# Fitting a nanobody to LuxU

LuxU is a phosphorelay protein in the quorum-sensing pathway of Vibrio. The site considered here is mostly helical, with hydrophobic side chains lying among serines, glutamates and other polar residues.

The target sequence is: MREWINQSQIDVLAKEIGAENIPLLLNIFVDELNAYQRRLRSEPHANQREYLQEISHALKSSAASFGAERLRGKAIELDRLAHTDLTFDLAYEVEQMLELLGQTHQRYLQLVD

The starting binder, a 122-residue nanobody, is: QVQLQESGGGLVQAGGSLRLSCAASGNTSSIRSSGWYRQAPGKEREFVASIISEGRTIYADSVKGRFTISRDNAKNTVYLQMNSLKPEDTAVYYCAVGDGELSVGPSDYDYWGQGTQVTVSS

Numbering runs sequentially along each chain, with no antibody scheme, and residues belong to the nanobody unless assigned to the target. Each mutant is made from, and compared with, the template, meaning the best design so far. However believable they seem, the structures and binding effects described here are all computed, not measured.

## The CDR2 and CDR3 contacts

What does Ile58Val + Tyr59Gln + Ser107Gly do? In CDR2, Ile58 rests against target Asn21 and Leu25, and Tyr59 makes a backbone hydrogen bond to that asparagine. In CDR3, Ser107 only grazes target Glu16.

The mutant ranks far lower, and no reliable binding pose emerges. Shortening Ile58 may remove useful packing, but the other mutations could equally be responsible.

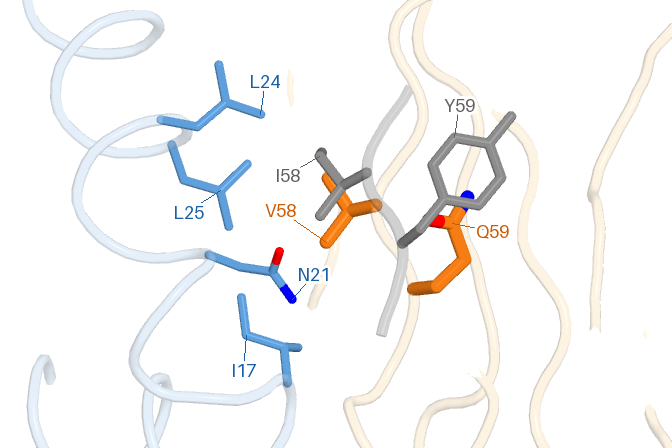
Ile58Val and Tyr59Gln near target Ile17, Asn21, Leu24 and Leu25, with old side chains gray, new ones orange and target residues blue. The close-ups each come from a single predicted structure, whose polar contacts are dashed; the text follows the consensus of the predictions, so the two can differ.

How does Arg56Met + Asp99Gln + Asp108Tyr fare? Arg56 lies against target Ile28, Asp99 brushes target His57, and Asp108 hydrogen-bonds to target Ser65.

The combination is predicted to be neutral and is not kept. Met56 touches target Leu24 and Ile28, Gln99 hydrogen-bonds to target His57, and Tyr108 covers target Ala64 and Ser65 while bonding to target Gln9. These gains may be offset by losing the Asp108 bond and Leu102's contact with target Ser62.

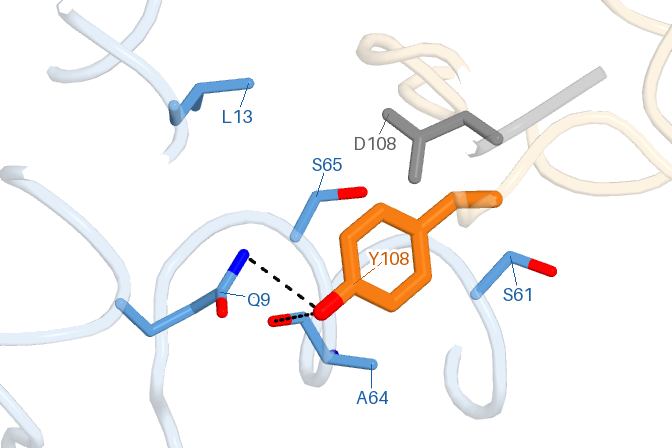
Asp108Tyr beside target Gln9, Ala64 and Ser65.

What happens with Glu54Asp + Arg56His + Leu102Lys? Glu54 hardly reaches target Ile28, on which Arg56 rests, while Leu102 sits among target Ile28, Phe29, Glu32, Ser62 and Phe66.

This set is predicted to be deleterious, and the nanobody cannot be placed with confidence. A likely cause, though not isolated here, is the cost of putting a charged lysine in largely hydrophobic surroundings.

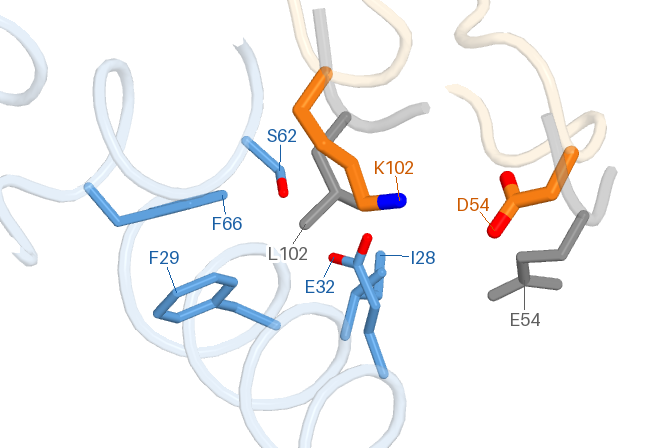
Leu102Lys and Glu54Asp with target Ile28, Phe29, Glu32, Ser62 and Phe66.

## CDR3 along the target's Leu13 and Glu16

What about Val104Leu alone? Val104 contacts target Leu25, and leucine is similarly hydrophobic but a carbon larger.

The mutant ranks lower, so the starting design remains the template. There is no dependable pose to explain why, though this version of the loop may not accommodate the longer side chain.

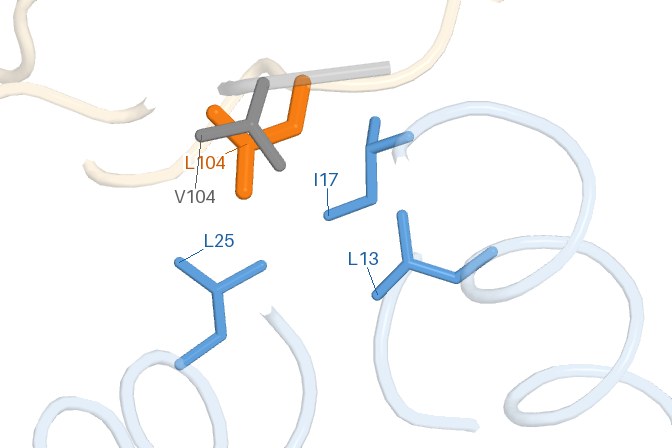
Val104Leu near target Leu13, Ile17 and Leu25.

Pro106 leans on target Glu16, so what follows from Pro106Arg?

The mutation is predicted to be beneficial and enters the template. Arg106 still lies against target Glu16, adding a salt bridge and a backbone hydrogen bond, and framework Tyr37 now hydrogen-bonds to the same glutamate. Charge is a tempting explanation, but replacing proline also frees the backbone and supplies an amide hydrogen, which may matter more.

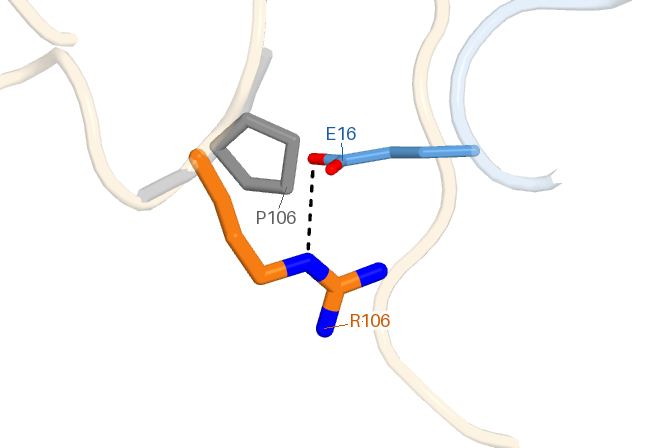
Pro106Arg beside target Glu16.

Where does Ile52Gln + Gly105Asn rank? Ile52 in CDR2 touches target Ile28, and Gly105 makes only glancing contact with target Leu13 and Glu16.

It ranks much lower, without a trustworthy pose. Glutamine may spoil a hydrophobic contact, or asparagine may fit poorly where glycine was, and the pair cannot separate these possibilities.

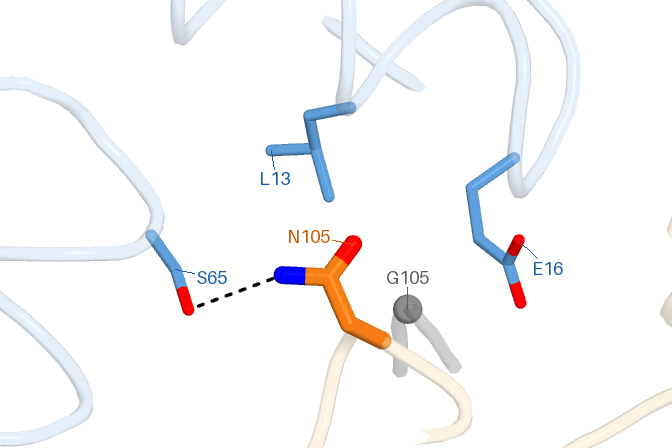
Gly105Asn with target Leu13, Glu16 and Ser65.

What comes of Arg56Asn + Gly105Gln + Ser107Arg? Arg56 rests on target Ile28, Gly105 skims target Leu13 and Glu16, and Ser107 has no lasting contact in this template.

The mutant ranks higher, and all three mutations are carried forward. Asn56 keeps the contact with target Ile28, and Arg107 hydrogen-bonds to target Gln9. Gln105 lies against target Leu13 and Glu16 and hydrogen-bonds to target Glu16 and Ser65. Glutamine, longer than asparagine, plausibly has the reach to join these partners, although the credit belongs to the set.

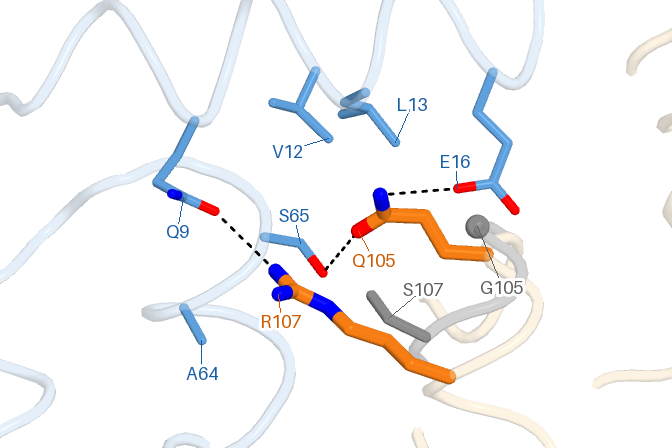
Gly105Gln and Ser107Arg near target Gln9, Leu13, Glu16 and Ser65.

How does the new template respond to Leu102Val + Gln105Leu? Leu102 contacts target Ile28, Phe29, Glu32, Ser62 and Phe66, while Gln105 touches target Leu13 and bridges target Glu16 and Ser65.

The pair is predicted to be strongly deleterious. Val102 no longer reaches target Phe29 or Glu32, and Leu105 preserves the packing but has no polar tip for hydrogen bonds. Either loss, or both, could account for the drop.

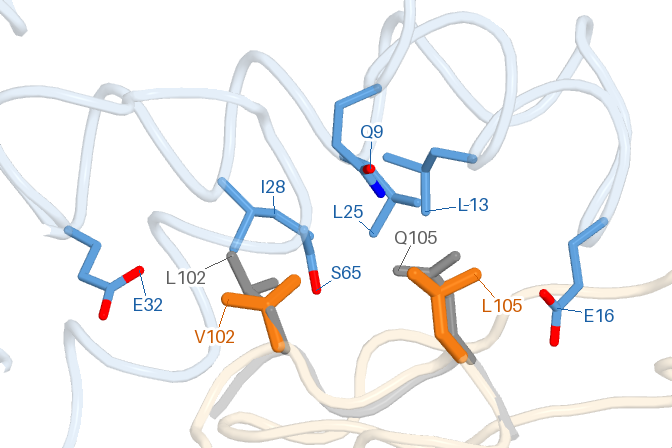
Leu102Val and Gln105Leu with target Leu13, Glu16, Ile28, Glu32 and Ser65.

What does reversing a charge with Arg106Glu do? Arg106 holds target Glu16 through a salt bridge and a backbone hydrogen bond.

The ranking is essentially unchanged, and Arg106 stays. Glu106 keeps the backbone bond while bringing a like charge close to target Glu16. This suggests that the earlier gain owed more to removing proline than to forming a salt bridge.

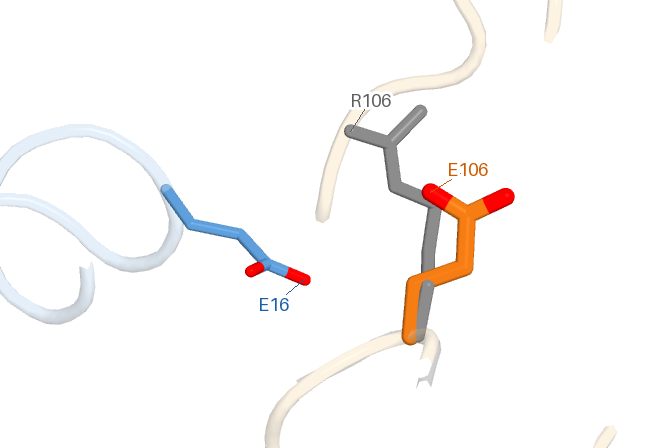
Arg106Glu next to target Glu16.

## Across the three loops

In CDR1, Ser29 makes no consistent contact with LuxU. What is the effect of Ser29Phe?

It is predicted to be neutral and is left out. Phe29 finds no steady partner either, probably because this position lies too far from the target.

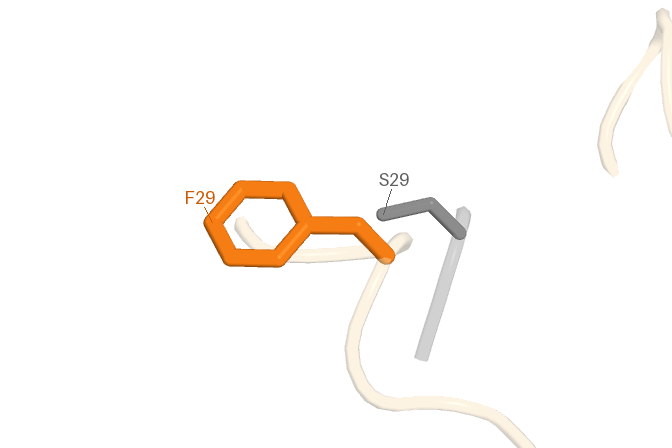
Ser29Phe, with no target residue close enough to draw.

Back in CDR3, how does Gln105Leu + Arg107Gly compare? Gln105 touches target Leu13 and bonds to target Glu16 and Ser65, while Arg107 bonds to target Gln9.

This mutant ranks far lower than the template. The pose shifts, Leu105 moves onto target Leu25, Gly107 has no stable contact, and Tyr37 loses its bond to target Glu16. The removed polar side chains may have helped hold the loop in register, and glycine could loosen it further.

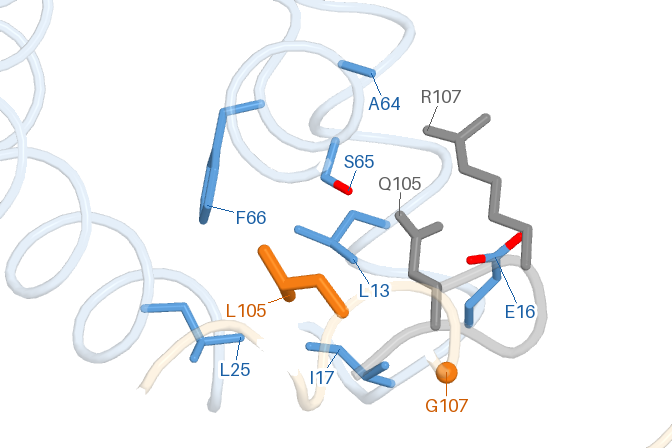
Gln105Leu and Arg107Gly near target Leu13, Glu16, Leu25 and Ser65.

Tyr59 in CDR2 makes a backbone hydrogen bond to target Asn21. Does Tyr59Trp change anything?

The mutant ranks about level with the template, which keeps its tyrosine. Trp59 makes the same bond, and a backbone interaction presumably cares little which aromatic side chain is attached.

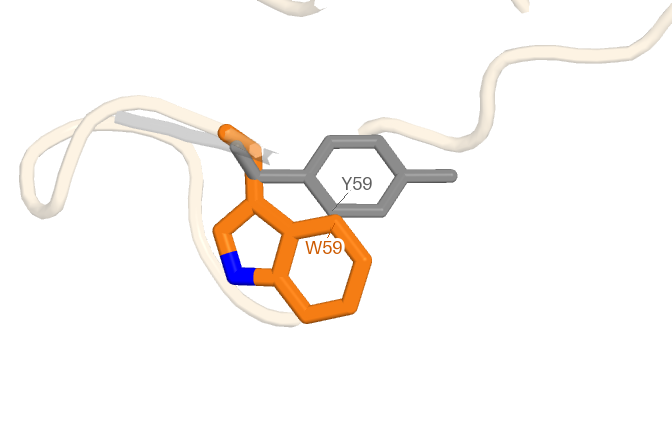
Tyr59Trp, with no target residue near enough to be shown.

What should we expect from Gly100Thr + Val104Leu? In CDR3, Gly100 has no regular partner, and Val104 now contacts target Ile17 and Leu25.

Together they are predicted to be beneficial, and both join the template. Thr100 meets target Ala58, and Leu104 nestles among target Leu13, Leu25 and Phe66. Glu101 no longer sits close to the like charge of target Glu32, although Leu102 lets go of target Phe66 and Arg107 of target Gln9. Because Val104Leu alone ranked lower in the starting design, its value seems to depend on Thr100 or the mutations adopted since. The gain could also come mainly from Thr100.

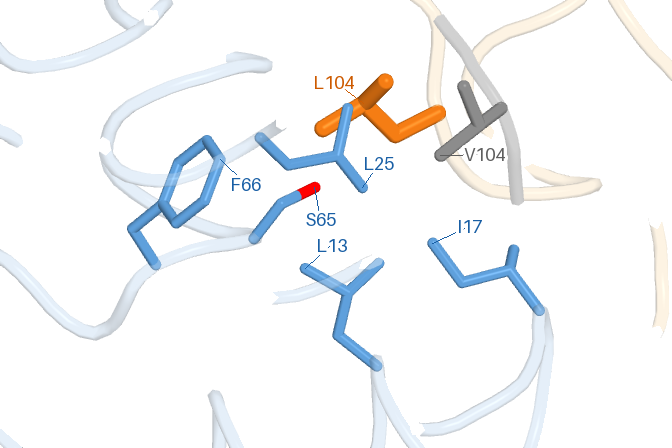
Val104Leu among target Leu13, Ile17, Leu25 and Phe66.

And how does Asn56Arg + Gln105Leu rank here? Asn56 touches target Ile28, while Gln105 lies against target Leu13, Glu16 and Ser65 and hydrogen-bonds to the glutamate and serine.

It ranks far lower. In a shifted pose, Arg56 meets target Leu24, and Leu105 contacts target Leu13, Leu25, Ser65 and Phe66 without hydrogen bonds. Leu104 loses target Leu13 and Phe66, and Asp99 loses a bond to target His57. Leu105 may be competing with its neighbor for one hydrophobic patch. Every mutant carrying it has ranked far lower, which implicates it even though it was never tested alone.

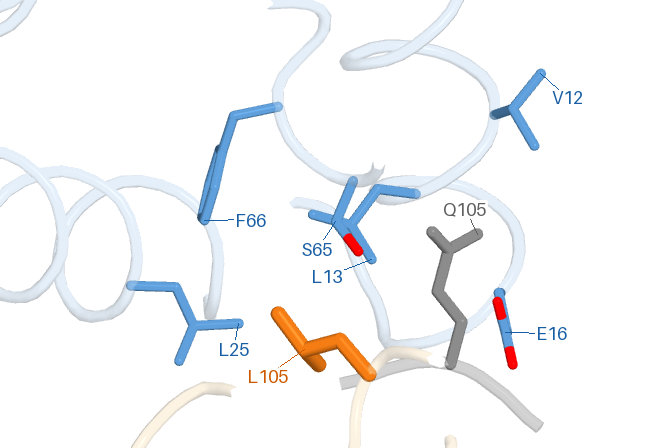
Gln105Leu with target Leu13, Glu16, Leu25, Ser65 and Phe66.

What does Arg106Glu do in this template, where Arg106 makes only a backbone hydrogen bond to target Glu16?

Again it is predicted to be neutral, and arginine is retained. Glu106 scarcely contacts target Glu16, so even the backbone bond appears dispensable here. Relief from proline's constraint may be what both replacements share.

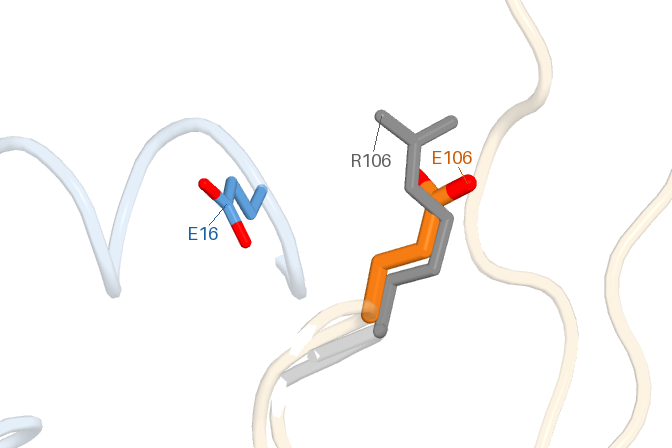
Arg106Glu alongside target Glu16.

How does Ser34Glu turn out, at a CDR1 position with no persistent target contact?

It ranks about the same and is not adopted. Glu34 also stays out of steady contact, so its charge probably has little to act on.

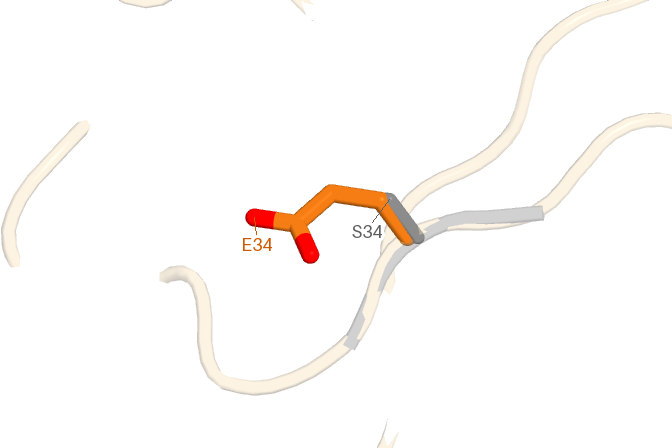
Ser34Glu, with no target residue within drawing range.

## The whole interface

The best design carries Arg56Asn + Gly100Thr + Val104Leu + Gly105Gln + Pro106Arg + Ser107Arg. It ranks far higher than the starting nanobody, and its interface is predicted with confidence.

Its sequence is: QVQLQESGGGLVQAGGSLRLSCAASGNTSSIRSSGWYRQAPGKEREFVASIISEGNTIYADSVKGRFTISRDNAKNTVYLQMNSLKPEDTAVYYCAVGDTELSLQRRDYDYWGQGTQVTVSS

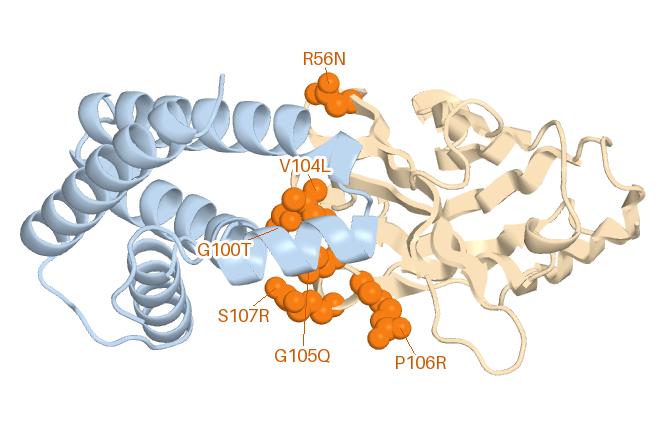
The final complex, with LuxU pale blue, the nanobody pale orange and side chains that differ from the start as orange spheres.

The predictions favor a CDR3 that combines hydrophobic packing with a polar anchor. Leu102 covers target Ile28, Phe29 and Ser62, and Leu104, given the surrounding mutations, covers target Leu13, Leu25 and Phe66. Gln105 bridges target Glu16 and Ser65, while Asp99 and Thr100 extend the contact to target His57 and Ala58. Position 106 appears to prefer something other than proline, with either charge tolerated.

Elsewhere, the favored design keeps hydrophobic Ile52 and Ile58, the backbone bond from position 59 to target Asn21, and framework Phe47 and Lys64 against target Ile17 and Glu20, respectively. The CDR1 mutations tried offer no predicted gain.

The predictions argue most consistently against leucine at 105. More tentatively, since each appeared in just one combination, they disfavor lysine or valine at 102, asparagine at 105, glutamine at 52 and valine at 58.